Client: The target is an Actinomycetota protein containing a resuscitation-promoting factor core lysozyme-like domain.

Target sequence: MPPGWQPLGGTFACIRQMESSDNYSEPGGGAYQFLDSTWHSLGQPGTASDAPPWVQDAMAVELQQRSGWSQWTTAPLCGR

Starting nanobody, numbered sequentially: EVQLVESGGGLVQAGGSLRLSCAASGFTVSGKLTTWYRQAPGKEREWVAAIGRLGNIKYADSVKGRFTISRDNSKNTVYLQMNSLKPEDTAVYYCNVNDRSSTEPPIQYWGQGTQVTVSS

Predicted complex (target, then binder):
């Protein structure tokens, strides 16, 4: 675990809550419910639920920057 | 055939209650994000209540404490119980079910809407 790491707040925390009840080990794609194909397109192996929380957070940021909030149908509930 | 049908709308006096139903056929509501939206004339469609894949629930601030969303998987139906209704709740209410099988644009199912009119 990186020193000082904290889970992302704001919109990302709201998305995690609605997608997985904030569970980084949630079956079917971890806290953000990444599809395996999307996860692999971000350069990550395996499935998101097996990755450390800080990796899942980093990939959520990268996905948002690459593709926008439309990647999560929960985002409108979170102000996006 | 895939279908999503809202029902239960009508005319009600302020302070009254209505229960909306959103019944699905051709797909299941279990494990899928379902969101109730409403749209008043001349306004943009806005979400009011949602129930997520795990049963996680969220309400818009304007309806919190008055509306209750629930899902009955055995009837393949999502409900919106609306209490303490106000004239500003007047709108066409739509349910939207998202089949989140990918992070690509998900398959969305929309009903045709049910009119709710709250008289003062």
């Amino acid at each position: 675990m990186p020193p000082g790491w904290q889970p992302l707040g704001g919109t990302f925390a709201c998305i995690r809550q609605m997608e997985s009840s904030d569970n980084y080990s949630e079956p079917g794609g971890g806290a953000y419910q990444f599809l395996d194909s999307t996860w692999h397109s971000l350069g990550q192996p395996g499935t998101a639920s097996d990755a450390p929380p800080w990796v899942q957070d980093a990939m959520a940021v990268e996905l948002q920057q690459r593709s926008g909030w439309s990647q999560w149908t929960t985002a409108p509930l979170c102000g996006r | 055939e895939v279908q999503l049908v809202e029902s239960g709308g009508g005319l009600v006096q302020a302070g009254g209650s209505l229960r909306l139903s959103c019944a699905a056929s051709g797909f299941t509501v279990s494990g899928k994000l379902t969101t109730w939206y409403r749209q008043a004339p001349g306004k943009e469609r806005e979400w009011v209540a949602a129930i997520g894949r795990l049963g996680n629930i969220k309400y818009a601030d304007s309806v919190k404490g008055r509306f209750t969303i629930s899902r009955d998987n055995s009837k393949n139906t999502v409900y919106l119980q609306m209490n303490s209704l106000k004239p500003e709740d007047t709108a066409v209410y739509y349910c939207n079910v998202n089949d989140r099988s990918s992070t690509e644009p998900p398959i969305q199912y929309w009903g045709q809407g049910t009119q709710v009119t709250v008289s003062s």

Consultant: Every structure and binding outcome here comes from computation, not experiment.

Client: The first trial is T35→Y + G52→F + N98→H in the nanobody. What do the original residues touch?

Consultant: T35 in CDR1 grazes target L77, G52 in CDR2 grazes target M18, and N98 in CDR3 rests on target T73. The calculation strongly disfavors the variant and finds no reliable pose. The added rings may crowd the interface, though none can be blamed individually. The starting design remains the reference.

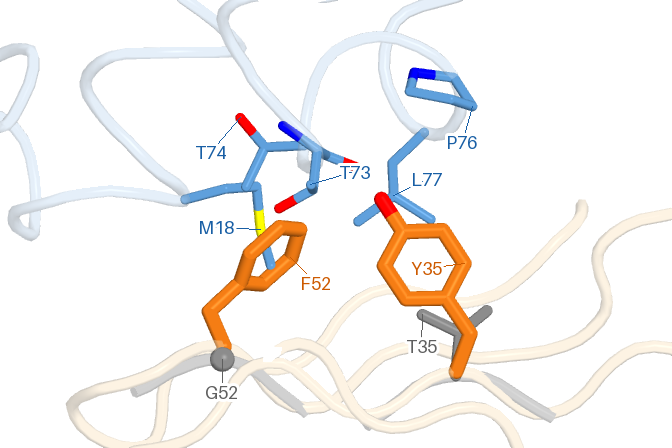
T35→Y and G52→F overlaid on the reference pose near target M18 and L77, with old side chains gray, new ones orange and target residues blue. In every panel, a dashed line is a polar contact in that particular model; the description keeps to bonds found in a majority of the models.

Client: What about K58→H + R100→Y + S102→D?

Consultant: K58 in CDR2 lies against target M18 and L77. In CDR3, R100 forms a salt bridge with target E19 and hydrogen-bonds to the Q33 backbone, while S102 brushes target L35. This is predicted to bind far more weakly, with no dependable placement. Trading positive charges for a negative one may suit an acidic patch poorly.

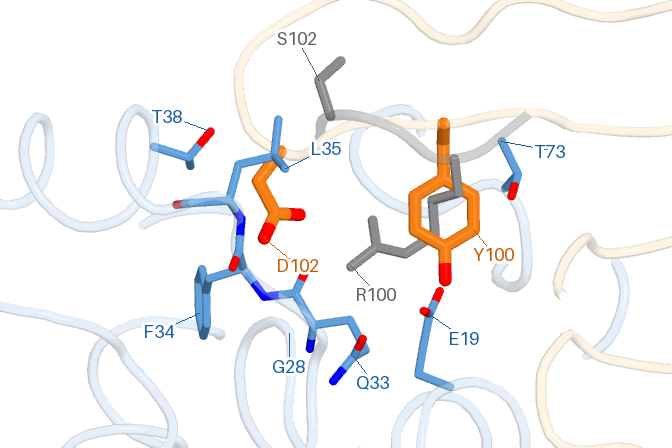
R100→Y and S102→D overlaid on the reference pose near target E19, Q33 and L35.

Client: And L54→A + K58→R + T103→L?

Consultant: L54 in CDR2 covers target S20 and E26, K58 meets target M18 and L77, and T103 in CDR3 skims target L35. These mutations are expected to hurt badly. The model cannot settle on a complex, so the cause stays open.

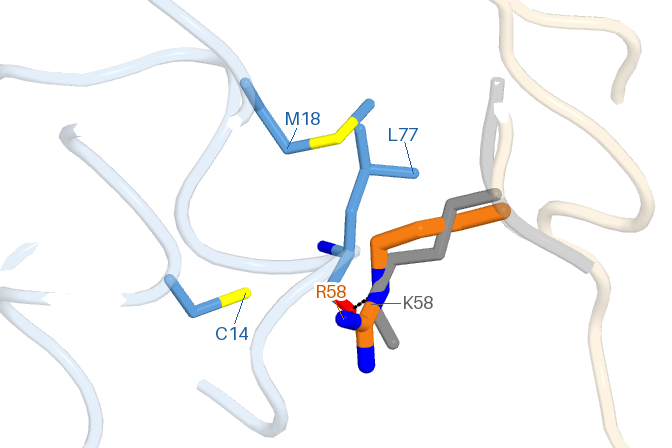
K58→R beside target C14, M18 and L77.

Client: How does R53→Y + L54→H + T103→W fare?

Consultant: R53 in CDR2 pairs its charge with target E26 and hydrogen-bonds to Q33 and the E19 backbone. L54 sits on target S20 and E26; T103 hardly reaches target L35. The variant comes out far behind in the prediction, without a credible pose. Tyrosine cannot make the salt bridge, which is one possible cause.

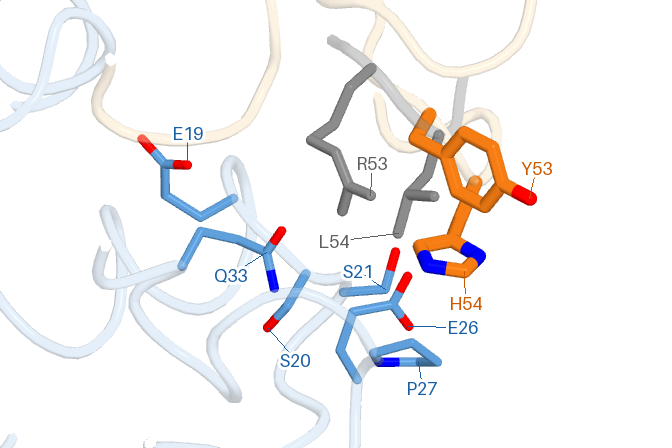
R53→Y and L54→H near target E19, S20, E26 and Q33.

Client: Next is N98→V + T103→S + E104→F, all in CDR3.

Consultant: N98 contacts target T73, while T103 and E104 only graze target L35 and Q71, respectively. This is expected to be a stronger binder and becomes the reference. V98 and S103 keep their predecessors' contacts, and F104 now packs against Q71. A ring covering that helical surface could explain the gain, but the mutations aren't separated.

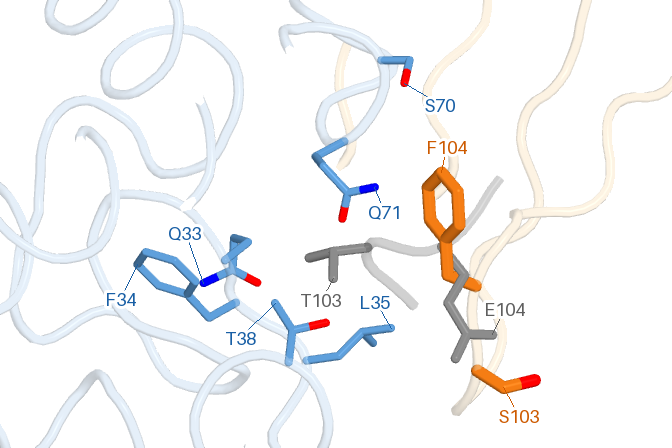
E104→F and T103→S near target L35, S70 and Q71.

Client: What does R53→K do alone?

Consultant: R53 links target E19, E26 and Q33. Lysine is strongly disfavored by the calculation. It keeps only the hydrogen bond to Q33, so positive charge seems insufficient. Arginine's broad guanidinium group probably matters because it reaches several partners at once.

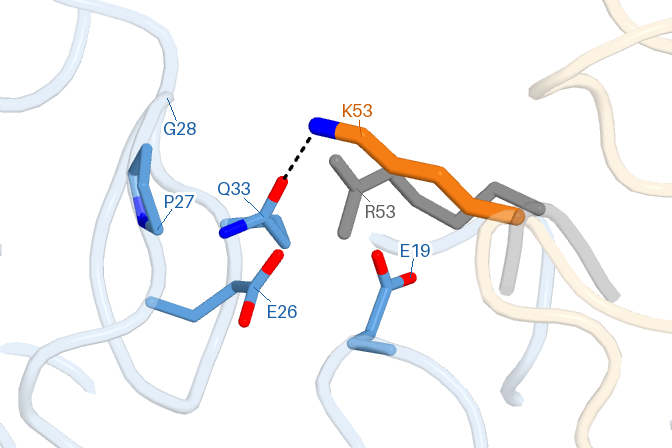
R53→K among target E19, E26 and Q33.

Client: And G52→A?

Consultant: G52 has no consistent target contact in the reference. Alanine is expected to help, and it carries forward. Its methyl group meets target M18, plausibly filling a small hydrophobic gap. That apparently outweighs L54 leaving target E26 and R100 losing its bond to the target Q33 backbone.

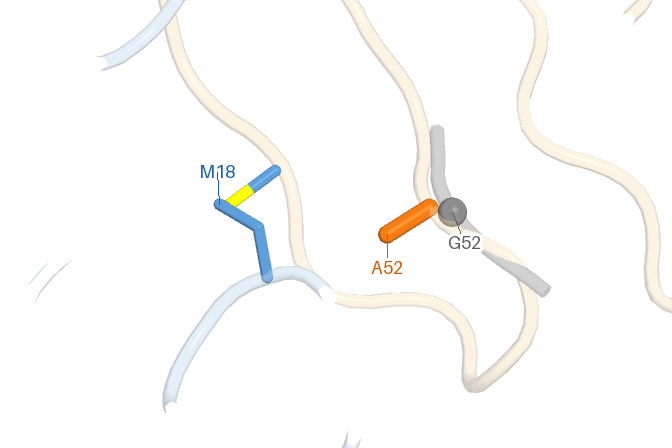
G52→A beside target M18.

Client: Now take R100→K + S103→T + F104→R.

Consultant: R100 now hydrogen-bonds to the backbone of target G28 and F34 and leans on L35. S103 brushes target L35 and S37, and F104 covers target S70 and Q71. The variant is predicted to bind more weakly. K100 forms a salt bridge with target E19, T103 still grazes L35, and R104 meets L35 and hydrogen-bonds to target T38 and Q71. These contacts apparently cannot replace the backbone bonds and aromatic packing.

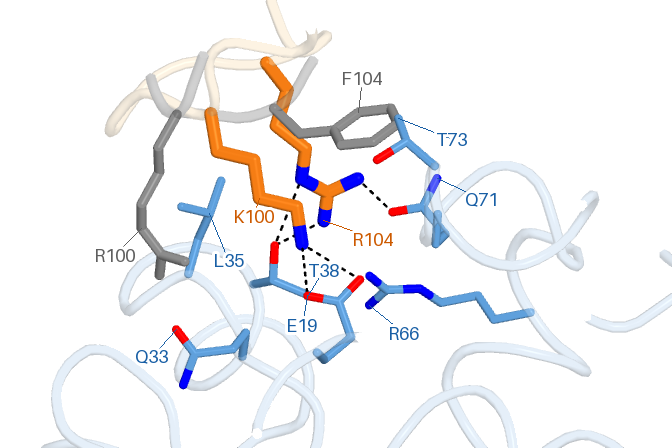
R100→K and F104→R near target E19, L35, T38 and Q71.

Client: What happens with L33→F + L54→G + S102→R?

Consultant: L33 in CDR1 nestles against target T73 and T74, L54 touches target S20, and S102 skims target L35 and S37. This is expected to be a much weaker binder, and no convincing pose emerges. Crowding at 33 or lost packing at 54 could contribute.

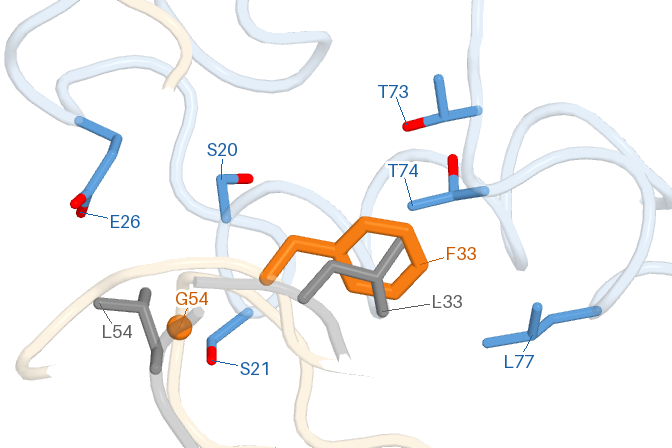
L33→F and L54→G near target S20, T73 and T74.

Client: How about D99→A in CDR3?

Consultant: D99 has no lasting contact with the target. The mutation is expected to hurt. Alanine makes no contact either, but neighboring R100 loses its hold on target L35 and the F34 backbone, while N56 in CDR2 gains a hydrogen bond to target Q17. The effect may be indirect, through loop shape.

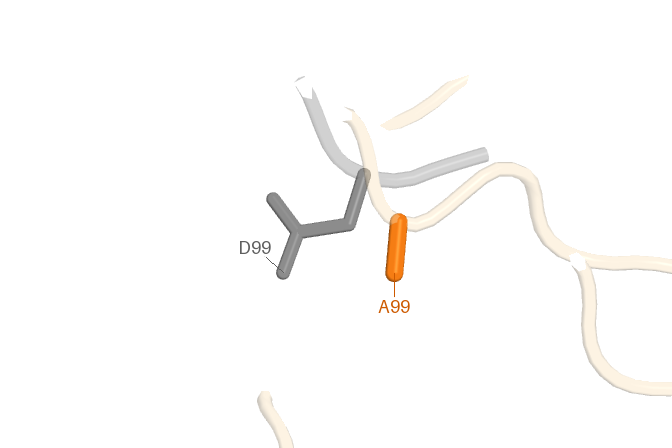
D99→A, with no target residue close enough to draw.

Client: And D99→A + S101→T + F104→W?

Consultant: D99 stays off the target, S101 grazes target L35, and F104 lies on target S70 and Q71. The combination comes out ahead in the prediction and becomes the reference. All these contacts stay much the same, so they don't explain the gain. Since D99→A alone is disfavored, the other mutations presumably compensate, perhaps through tryptophan's larger ring.

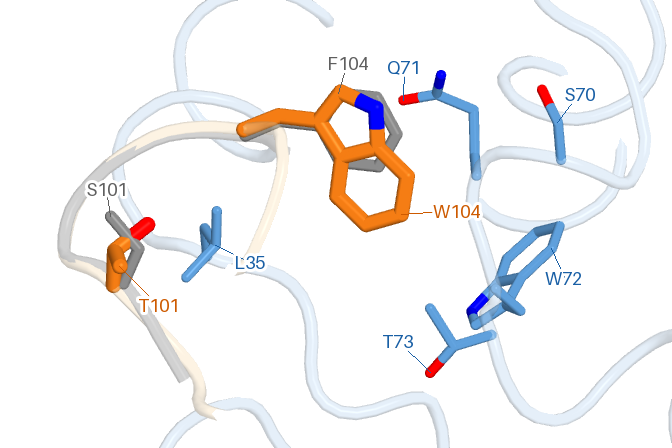
F104→W and S101→T near target L35, S70 and Q71.

Client: What about R100→S?

Consultant: R100 hydrogen-bonds to target Q33 and the G28 and F34 backbone, and rests on L35. The calculation disfavors serine. It makes no steady contact, probably being too short. N56 gains a bond to target Q17 and P106 in CDR3 meets target T73, evidently without making up the loss.

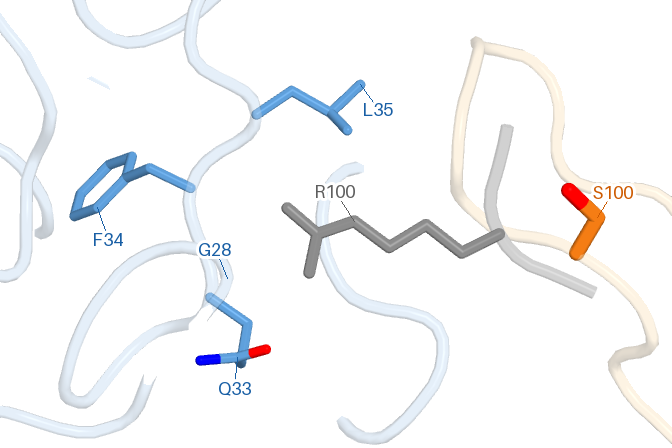
R100→S near target G28, Q33, F34 and L35.

Client: Next, A50→Y + R53→Q + N56→Q, all in CDR2.

Consultant: A50 sits against target L77, R53 ties together target E19, E26 and Q33, and N56 hydrogen-bonds to target S21 and the Q17 backbone. The variant is predicted to bind much more weakly, and its placement is unreliable. Losing R53 may be enough, although the larger neighbors could also interfere.

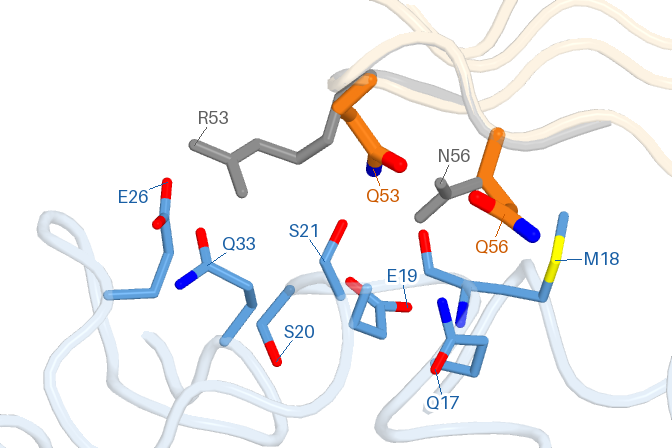
R53→Q and N56→Q overlaid on the reference pose near target Q17, S21 and E26.

Client: What does W104→L do?

Consultant: W104 spreads over target S70 and Q71. Leucine falls far behind in the prediction. It loses steady contact, L33 leaves target T74, and framework W47 and K58 lose their bonds to the backbone of target P76 and L77, respectively. Hydrophobicity alone seems inadequate; a broad ring may steady this whole side of the interface.

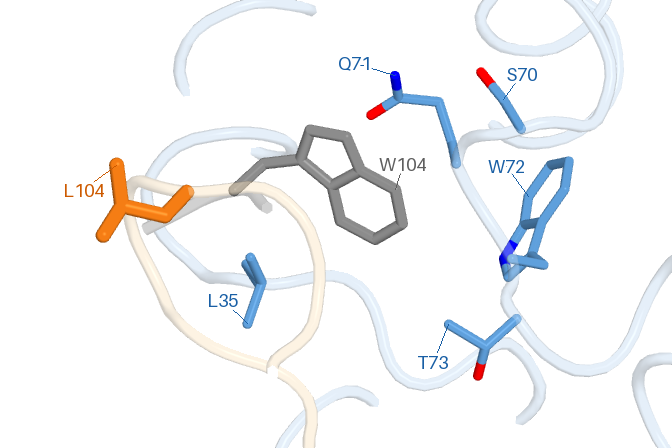
W104→L near target S70, Q71 and W72.

Client: And R53→N?

Consultant: R53 has its salt bridge to target E26 and its hydrogen bonds to E19 and Q33. This mutation is expected to hurt greatly. Asparagine holds none of them, though L54 now touches E26. Together with the lysine result, this suggests that arginine's reach and bonding geometry both matter.

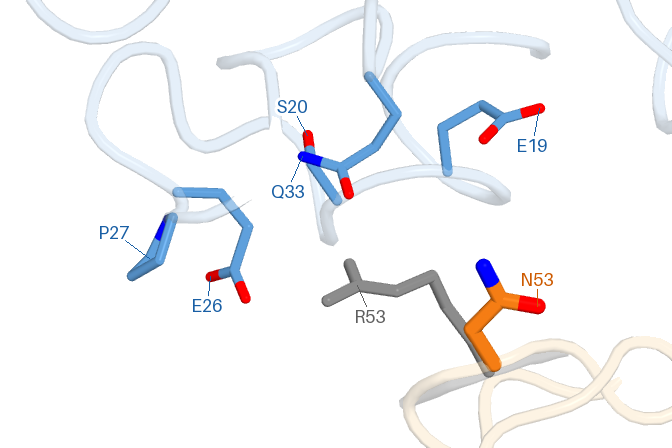
R53→N near target E19, E26 and Q33.

Client: How does L33→A + L54→F + N56→I compare?

Consultant: L33 contacts target T73 and T74, L54 meets target S20, and N56 bonds to target Q17 and S21. The calculation heavily disfavors the set and gives no trustworthy pose. Alanine offers less packing surface and isoleucine's side chain cannot hydrogen-bond, but individual effects are unresolved.

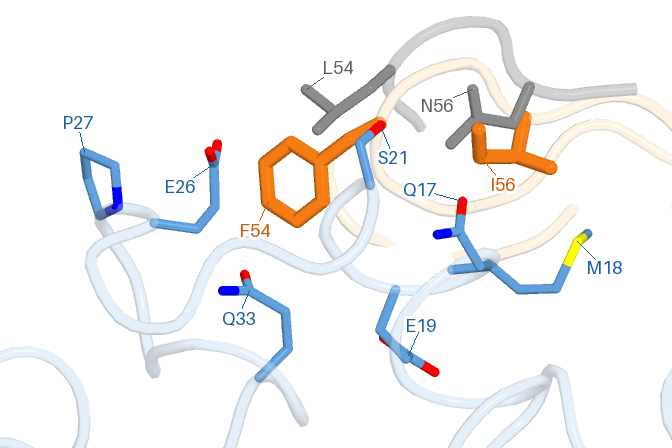
L54→F and N56→I near target Q17, S21 and E26.

Client: What about L54→M?

Consultant: L54 rests on target S20. The variant is expected to be a weaker binder. Methionine reaches both S20 and target E26, and R100 gains a bond to the target Q33 backbone, so the contacts don't explain the decline.

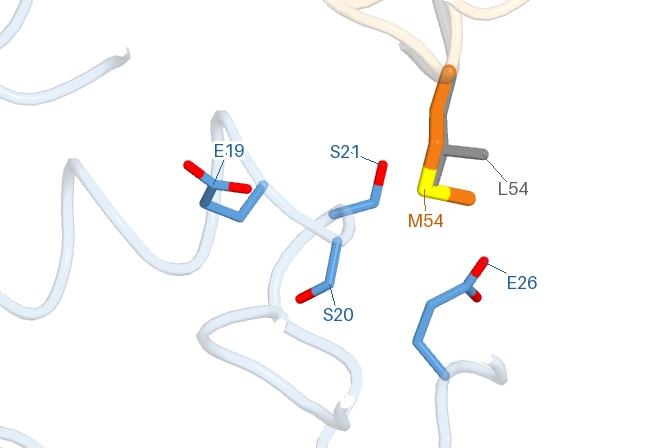
L54→M beside target S20 and E26.

Client: Which design is best overall?

Consultant: The one carrying G52→A + N98→V + D99→A + S101→T + T103→S + E104→W. It comes out far ahead of the start in the prediction, with a confidently modelled interface.

Final sequence: EVQLVESGGGLVQAGGSLRLSCAASGFTVSGKLTTWYRQAPGKEREWVAAIARLGNIKYADSVKGRFTISRDNSKNTVYLQMNSLKPEDTAVYYCNVVARTSSWPPIQYWGQGTQVTVSS

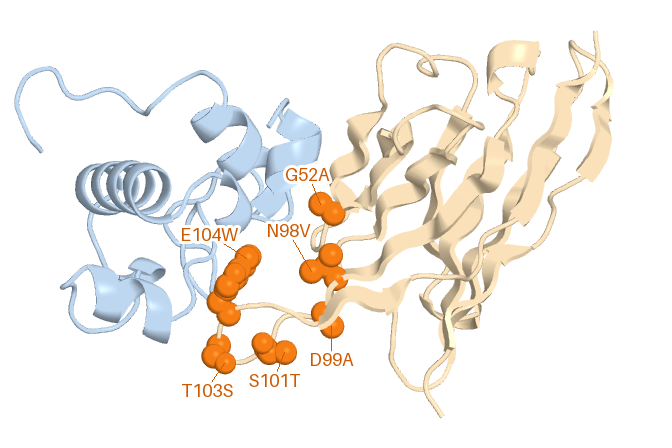
The final complex, with the target pale blue, the nanobody pale orange and side chains that differ from the start as orange spheres.

Client: So what does this target want from a binder?

Consultant: The predictions favor arginine at binder position 53, bridging target E19, E26 and Q33, and another at 100, reaching target Q33 and the nearby backbone. They favor a large aromatic at 104 over target S70 and Q71, alanine at 52 against target M18, and leucine at 54 on target S20.

The favored design also places binder L33 and V98 on target T73, W47, A50 and K58 around target L77, and N56 by target Q17 and S21, though no single mutation tests these.

The predictions argue against shortening either arginine, using leucine at 104 or methionine at 54, and removing D99 on its own. Combinations that put new rings into CDR1 or CDR2 are also consistently disfavored.